A minibinder against methyltransferase-like 26

The surface that this binder covers on methyltransferase-like 26 consists of an exposed β-strand edge, the helices on either side of it, and nearby loops rich in aromatic residues. The strand offers backbone hydrogen bonds, while the helices offer nonpolar patches bordered by charges. All structures here, and all gains, losses and unchanged outcomes, are computed rather than measured.

Target sequence: MLNAAAAERNKEPILAVLRESVNTGRPLQALEISSGTGQHVTHFAQGLRNVIWQPSEYDRQSLASIEAYRAHYQLHNVKPAIHLDASQPPQCWGGIQPESLDLVVNINMIHISSFACTEGLFKGAGTVLKPQGLLLTYGELRMGTQGYLPPQFYRTEKWFIPGEVDRHASKQQVSSVQEGEFGVKHPVVPEQDGQTP

Starting binder, 85 residues: MSEPNPNLQVRIEEIPIRDEEGEVAGVIHVIRVTRSEEPGPAEERGAKALAFLAALIAANKGDPEKREELRRLMERILDELERAA

Predicted complex (target, then binder):
Amino acid sequence: MLNAAAAERNKEPILAVLRESVNTGRPLQALEISSGTGQHVTHFAQGLRNVIWQPSEYDRQSLASIEAYRAHYQLHNVKPAIHLDASQPPQCWGGIQPESLDLVVNINMIHISSFACTEGLFKGAGTVLKPQGLLLTYGELRMGTQGYLPPQFYRTEKWFIPGEVDRHASKQQVSSVQEGEFGVKHPVVPEQDGQTP
Amino acid sequence: MSEPNPNLQVRIEEIPIRDEEGEVAGVIHVIRVTRSEEPGPAEERGAKALAFLAALIAANKGDPEKREELRRLMERILDELERAA
């Protein structure tokens, strides 16, 4: 069993958000893309007994680690891990059917993987999620990222405009669209606040 | 003020996770896409992909290189949808 220290630090906060975000009164089907060591999926499965988890990984050592965690905790709501290349179309995702999932989870892949994997994540999630399904992503921030400013958190609800008018003019408008139409409209806190309690 | 297009709604929650020092260690995004009508499967899959991508572009405003990569992906997906129509 492999052990990633970062997974031990973030598994509880991520589980807390999952509990607030999913319906715990009904059986749910979930896919974790790039499950890594298996620490997250097995922790989530213990904390959300109504969710049946499909773990996945590209890497053979990671697949073996996921299986070791699943066996160690004797989890009945975790399926055997599947090999999954996120850069491939969802038809190649180990038999996962369109609109079959309530939840897709991806932790840390977007910042460290190829652009093709990011593209595959969003195209695949759009295919395999039910109409009311959700996508959860987590990205770890590291000190010294080049000018990256950690977001000051506000919960927001956004509407995105892909309507018929937008479709006909979308290439030009997408190229010239400012963050206000596709971006987050937040109250901006005066500045980065990491320096005071 | 005009209302959003009722055919597609994207809801994004952005939740920072802090370390023991109180610094932001990472960010969770919870993204839902809903439609009030049921279009054909290919159009719906494309619309869902675009909505998730737009939400991720918004979430990466502090990383201009990542945002630009995601914008280019969005343009490619839009081109594919228009060609398929």

The binder's second strand pairs with the target backbone from L135 to L141, and its first strand runs past target F153, W159 and F160. Its two helices cover the target helix bearing F115, E119 and F122. Each step makes one or more mutations in the current lead, the best binder up to that point.

Step 1. G62M/K66N changes a loop glycine that grazes target Y148 and a second-helix lysine that hydrogen-bonds to the backbone of target I110. Computed binding is about the same, and the starting design remains the lead. M62 only brushes target I110 and F115, while N66 gives up the hydrogen bond for a glancing contact with target F115. A small gain and a small loss may cancel.

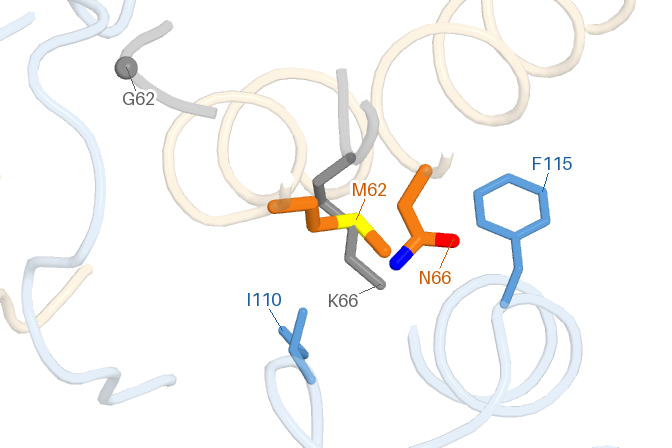
G62M/K66N near target I110 and F115, with the old binder laid onto the new pose, old side chains in gray, new ones in orange and target residues in blue. These views use one predicted model apiece and draw its polar contacts as dashes; some don't hold up in repeat predictions, and the text doesn't count them.

Step 2. R32K/R76I replaces two arginines. Binder R32, on the second strand, bonds to the backbone of target S21 and rests on target L134; R76, on the second helix, meets target F115 and forms a salt bridge with target E119. The pair is predicted to be tolerated, without benefit, and is not kept. K32 retains target L134 and bonds to target Q132, whereas I76 loses steady contact. New interactions elsewhere, including a salt bridge from binder D19 to target R142, may compensate.

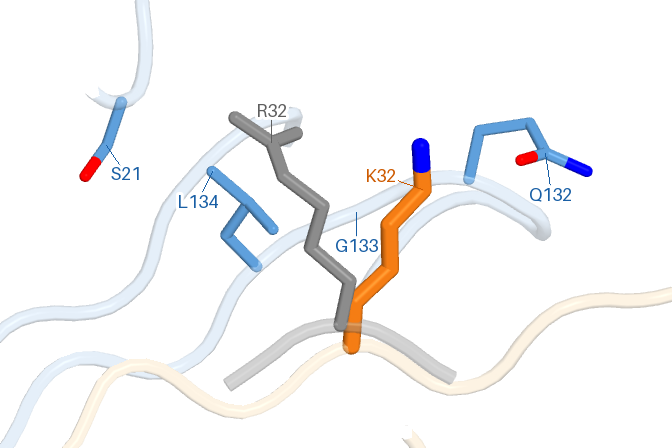
R32K among target S21, Q132, G133 and L134.

Step 3. L56V shortens a first-helix leucine lying against target F122. Computed binding holds level, and the lead is unchanged. Valine still reaches the ring, which suggests that a somewhat smaller branched side chain can do the same job.

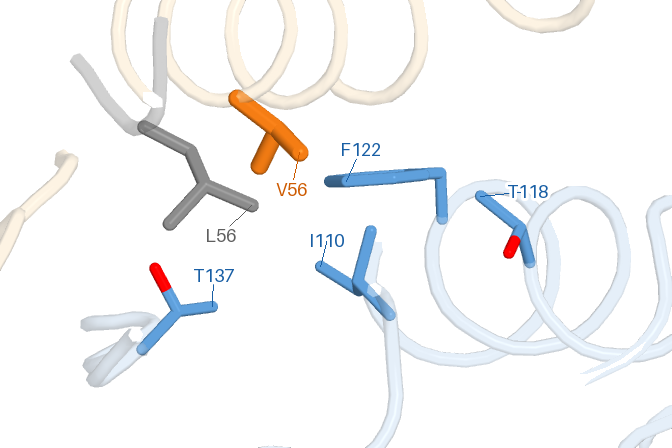
L56V with target I110, T118, F122 and T137.

Step 4. N5P/K48R alters a loop asparagine with no steady target contact and a first-helix lysine that lies over target G126 and bonds to the backbone of target L129. The result is expected to be a stronger binder and becomes the current lead. R48 keeps both contacts and adds a hydrogen bond to the backbone of target K130, as suits a guanidinium group able to span neighboring carbonyls. P5 stays off the target but may stiffen its loop, so neither mutation can take sole credit.

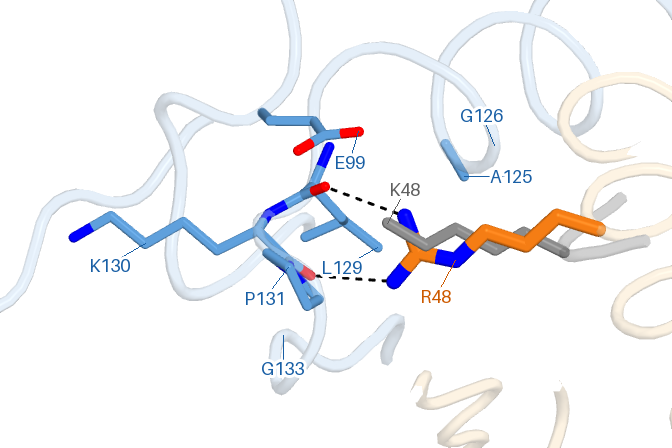
K48R beside target G126, L129, K130 and their neighbors.

Step 5. I57F puts an aromatic ring in place of a first-helix isoleucine that touches target V174. Computed binding goes up, and the mutation is carried forward. Yet F57 has no steady target partner, and a salt bridge from binder R11 to target E157 disappears. The contacts do not explain the gain; altered packing within the binder is one possibility.

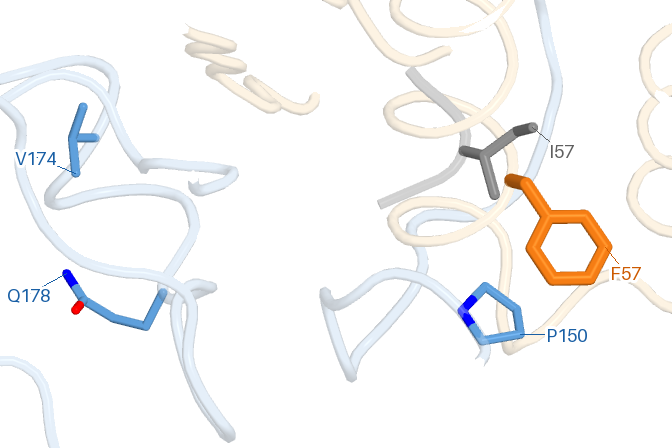
I57F with target P150, V174 and Q178.

Step 6. G62F/L78F introduces phenylalanines into the loop between the helices and into the second helix, where neither old residue steadily touches the target. The pair is predicted to be advantageous and joins the current lead. F62 settles against target I110 and H111, and binder K66 now bonds to the backbone of target I110 and S113. The ring may anchor this loop more firmly than the methionine of step 1, although that variant also lacks K66. F78 makes no steady contact but could contribute indirectly.

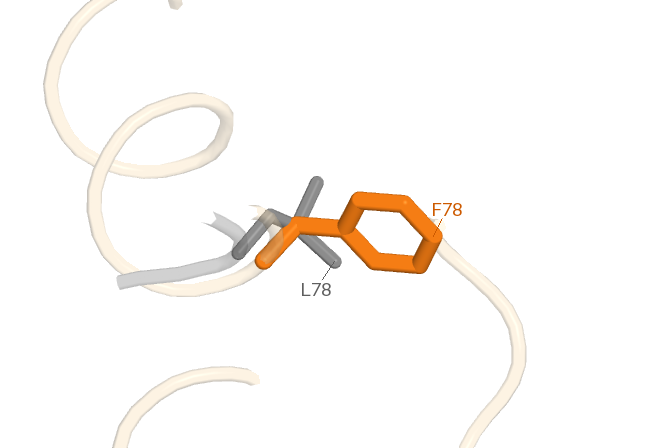
L78F, with the old binder laid onto the new pose and no target residue close enough to draw.

Step 7. I17R places a charge on the first strand, where isoleucine lies against target P13 and Y138. Computed binding goes down, so I17 stays. The arginine keeps both partners and adds contact with target N10, a hydrogen bond to target Y138 and a salt bridge with target E140, but it also approaches target R9. Repulsion and the cost of stripping water from the charge probably outweigh the new bonds.

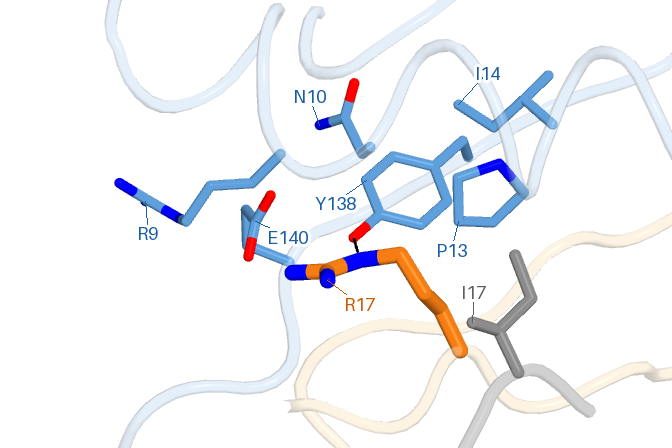
I17R among target R9, N10, P13, Y138 and E140.

Step 8. E43Q/M74A changes one residue in each helix, neither in steady contact with the target. This variant is expected to be a much weaker binder and is set aside. The new residues also stay off the target, while binder R35 loses its backbone bond to target P131 and binder F52 leaves target G126. Removing the methionine might loosen the binder's core, but no direct contact accounts for the result.

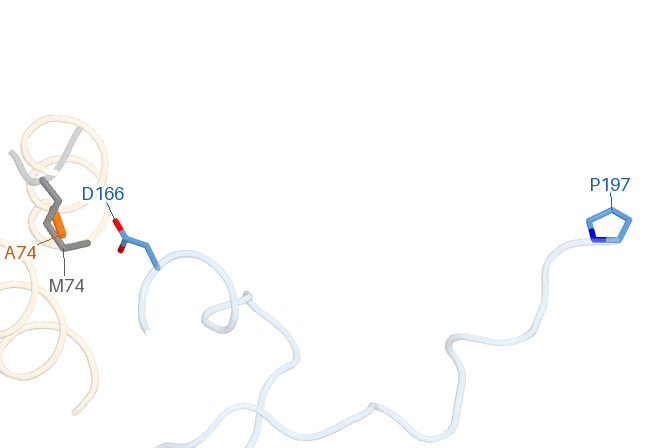
M74A with target D166 and P197.

Step 9. P6G replaces a proline in the N-terminal loop that has no lasting target partner. The mutation is predicted to be damaging and is dropped. G6 has no partner either, and in the shifted complex binder R45 parts from target P98 and G126. Glycine frees a backbone that proline restrains, so added flexibility is a plausible cause.

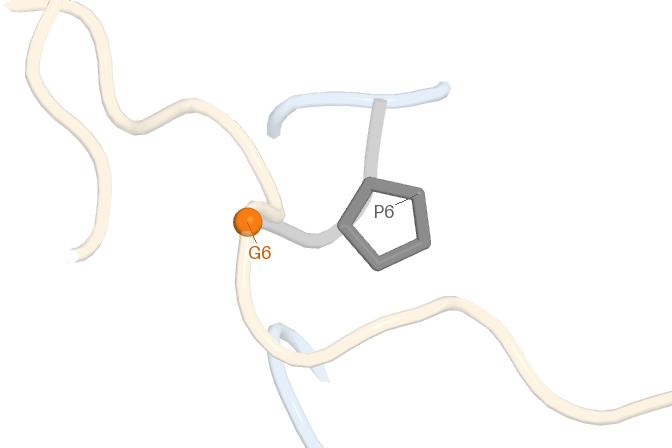
P6G, with the old binder superposed on the new pose and no target residue near enough to show.

Step 10. N7R/L8I changes the next two residues of that loop, both without steady target contacts. Computed binding goes down sharply, and the current lead stands. I8 now touches target P162 and R7 finds no partner, while binder R45 loses target P98, G126 and T127. The new contact may be poor compensation for a disturbed first helix, though this step cannot separate the two mutations.

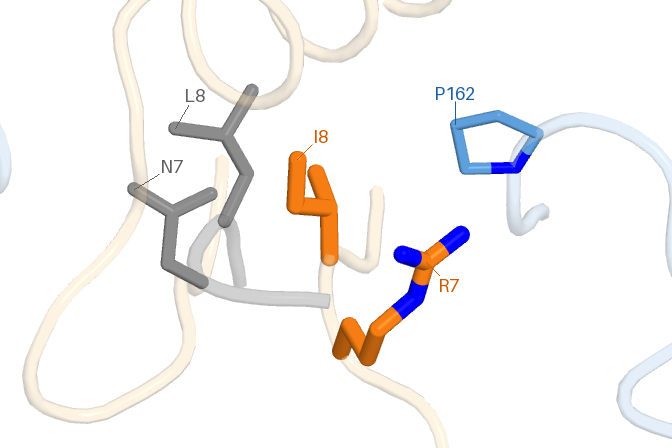
N7R/L8I near target P162.

Step 11. L8I is made alone, at the same leucine lying clear of the target. It is predicted to be severely damaging and is not kept. I8 has no steady contact, and binder R35 loses its bonds to target P131 and Q132. This mutation could therefore account for step 10 by itself. Local contacts give no reason, but branching next to the backbone may restrict the loop's shape.

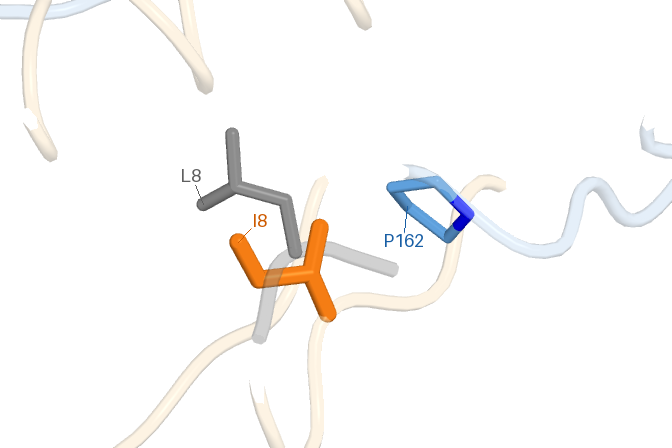
L8I with target P162.

Step 12. L56Y/L73V enlarges the leucine on target F122 and shortens a second-helix leucine that spans target F115, T118 and E119. A far weaker binder is expected, and both leucines stay. Y56 reaches target I110 and T118 as well as F122, but V73 retains only target F115. The tyrosine may crowd the interface, the valine may leave a gap, or both.

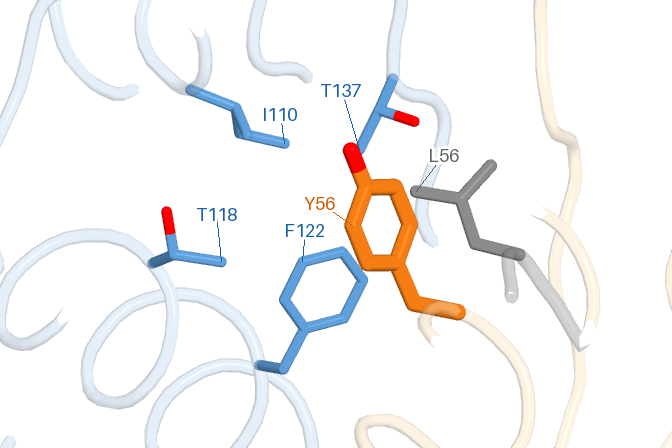
L56Y among target I110, T118, F122 and T137.

Step 13. A25V/L56A alters a second-strand alanine whose backbone pairs with target L141, along with the leucine on target F122. Computed binding falls steeply, leaving the lead as it is. V25 extends the backbone pairing to target R142 and touches target Y148, although neighboring binder V24 loses target L141. A56 still meets target F122. Alanine may fill that site too poorly where valine suffices, but strain from V25 cannot be excluded.

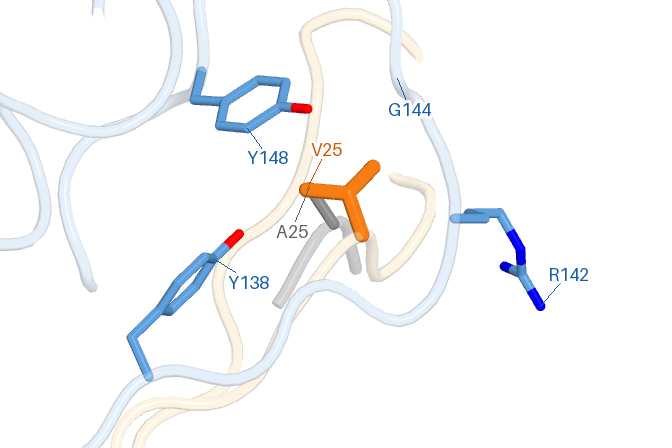
A25V near target Y138, R142, G144 and Y148, with the old binder laid onto the new pose.

Step 14. R11E reverses the charge of a first-strand arginine resting on target W159. The change is predicted to be highly damaging and is discarded. E11 makes no steady contact, and binder V30 and T34 slip from target L134 and Q132, respectively. A tryptophan face favors a flat cation over a carboxylate, which probably explains part of the loss.

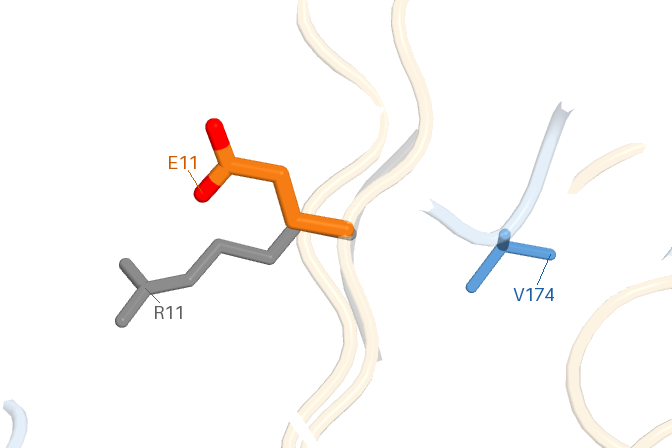
R11E with target V174, the old binder superposed on the new pose.

Step 15. I17R/K66R changes the isoleucine on target P13 and Y138, and the lysine that touches target H111 and bonds to the backbone of target I110 and S113. Computed binding goes down a long way, and neither mutation is retained. R17 repeats its contacts from step 7, including the approach to target R9. R66 bonds to target H111 but gives up the backbone bonds. Since the drop exceeds that of I17R alone, lysine seems the better fit at position 66.

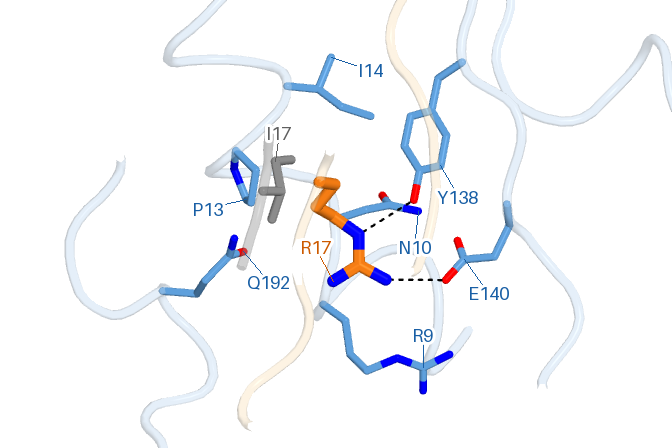
I17R with target R9, P13, Y138, E140 and nearby residues.

Step 16. L8I/L53A changes the loop leucine that lies off the target and trims a first-helix leucine in contact with target F122. The variant is expected to be a much weaker binder and is not adopted. I8 skims target I161, A53 scarcely reaches target F122, and binder R48 loses its bonds to target L129 and K130. Thinner cover of the ring may hurt, but L8I alone already brings a large predicted loss.

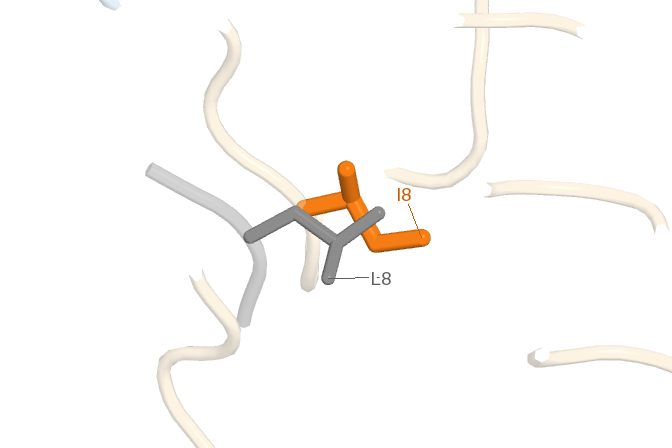
L8I, with no target residue close enough to draw.

Step 17. I12T/A25I replaces a first-strand isoleucine lying along target K158 and the alanine paired with target L141. Together they are predicted to be very damaging, and the current lead holds. T12 only grazes target R155 and T156, while I25 keeps the backbone bond without adding packing. New backbone bonds from binder L8 and V10 to target F160 and K158 suggest a rearranged pairing, perhaps prompted by lost nonpolar surface at position 12 or extra bulk at position 25.

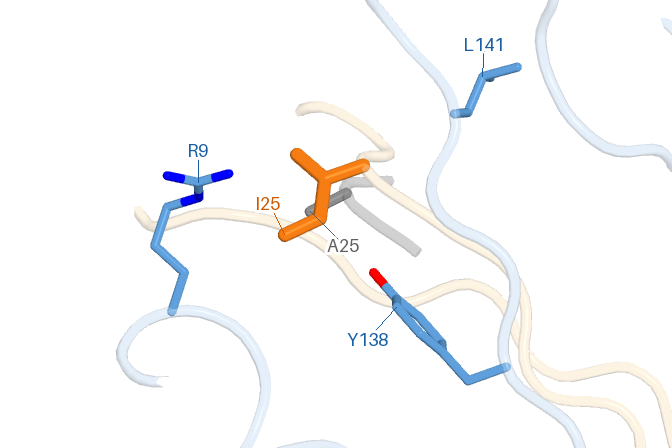
A25I beside target R9, Y138 and L141.

Step 18. P4E/A58L changes a loop proline with no steady target contact and a first-helix alanine that lightly touches target F160. Computed binding goes down heavily, and the pair is rejected. L58 nestles against target F160 and F182 and E4 remains free, but binder R35 loses its bonds to target P131 and Q132. The larger side chain may displace the binder, or the missing proline may loosen its N-terminal loop.

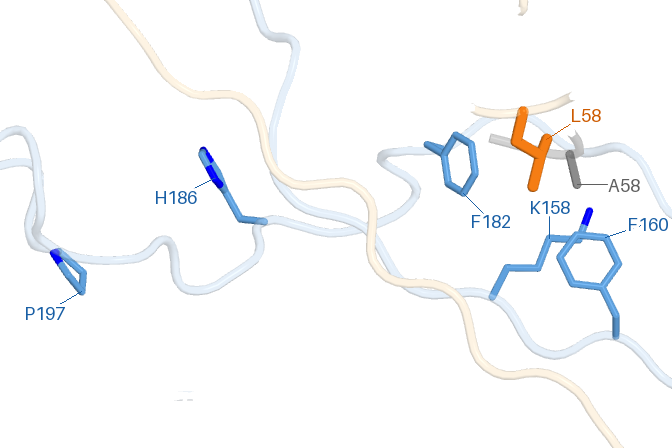
A58L among target K158, F160, F182, H186 and P197.

The best design overall is the lead from step 6, which carries N5P/K48R/I57F/G62F/L78F. It is expected to be a far stronger binder than the starting design, and its interface is predicted with confidence.

Final binder: MSEPPPNLQVRIEEIPIRDEEGEVAGVIHVIRVTRSEEPGPAEERGARALAFLAALFAANKFDPEKREELRRLMERIFDELERAA

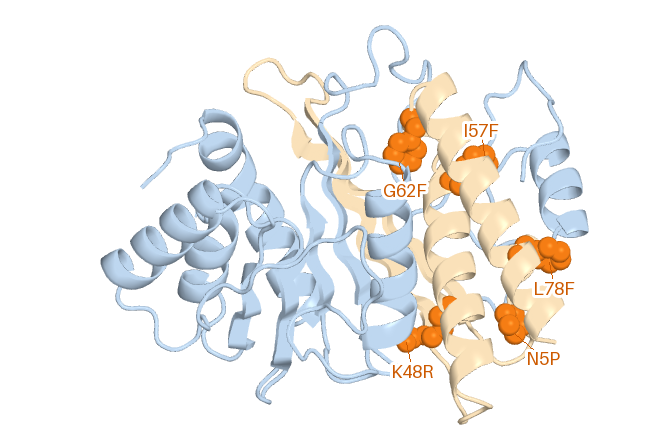
The whole final complex, with the target in pale blue, the binder in pale orange and the side chains that differ from the start as orange spheres.

The predictions favor a binder that extends the target's sheet and covers the nonpolar surface on both sides. Binder A25, V27, H29 and I31 supply the backbone pairing, while I17, I28 and V30 cover the patch formed by target P13, I14, V17, L134, L136 and Y138. Binder F52, L53 and L56 surround target F122, and binder L73 lies against target F115. At the rim, binder R76 and E80 form salt bridges with target E119 and K123, though the former appears replaceable.

The favored side chains are nonpolar at binder position 17, medium-sized and aliphatic at 56, and arginine at 11, against target W159. Arginine at 48 and lysine at 66 suit the exposed backbone of the target's loops, and phenylalanine at 62 suits target I110 and H111, although the evidence for these three comes from paired mutations.

The predictions argue against arginine at binder position 17, near target R9, and against glutamate at 11, glycine at 6 and isoleucine at 8. Less certainly, they discourage enlarging binder A25 or A58 and shrinking L73 or M74. Added contacts alone are a poor guide, since the binder resettles with every step and even residues off the interface matter. Many of the variants predicted to be weaker lose the hold of binder R35 or R45 around target P131, Q132 and P98, so the predictions favor changes that leave this edge seated.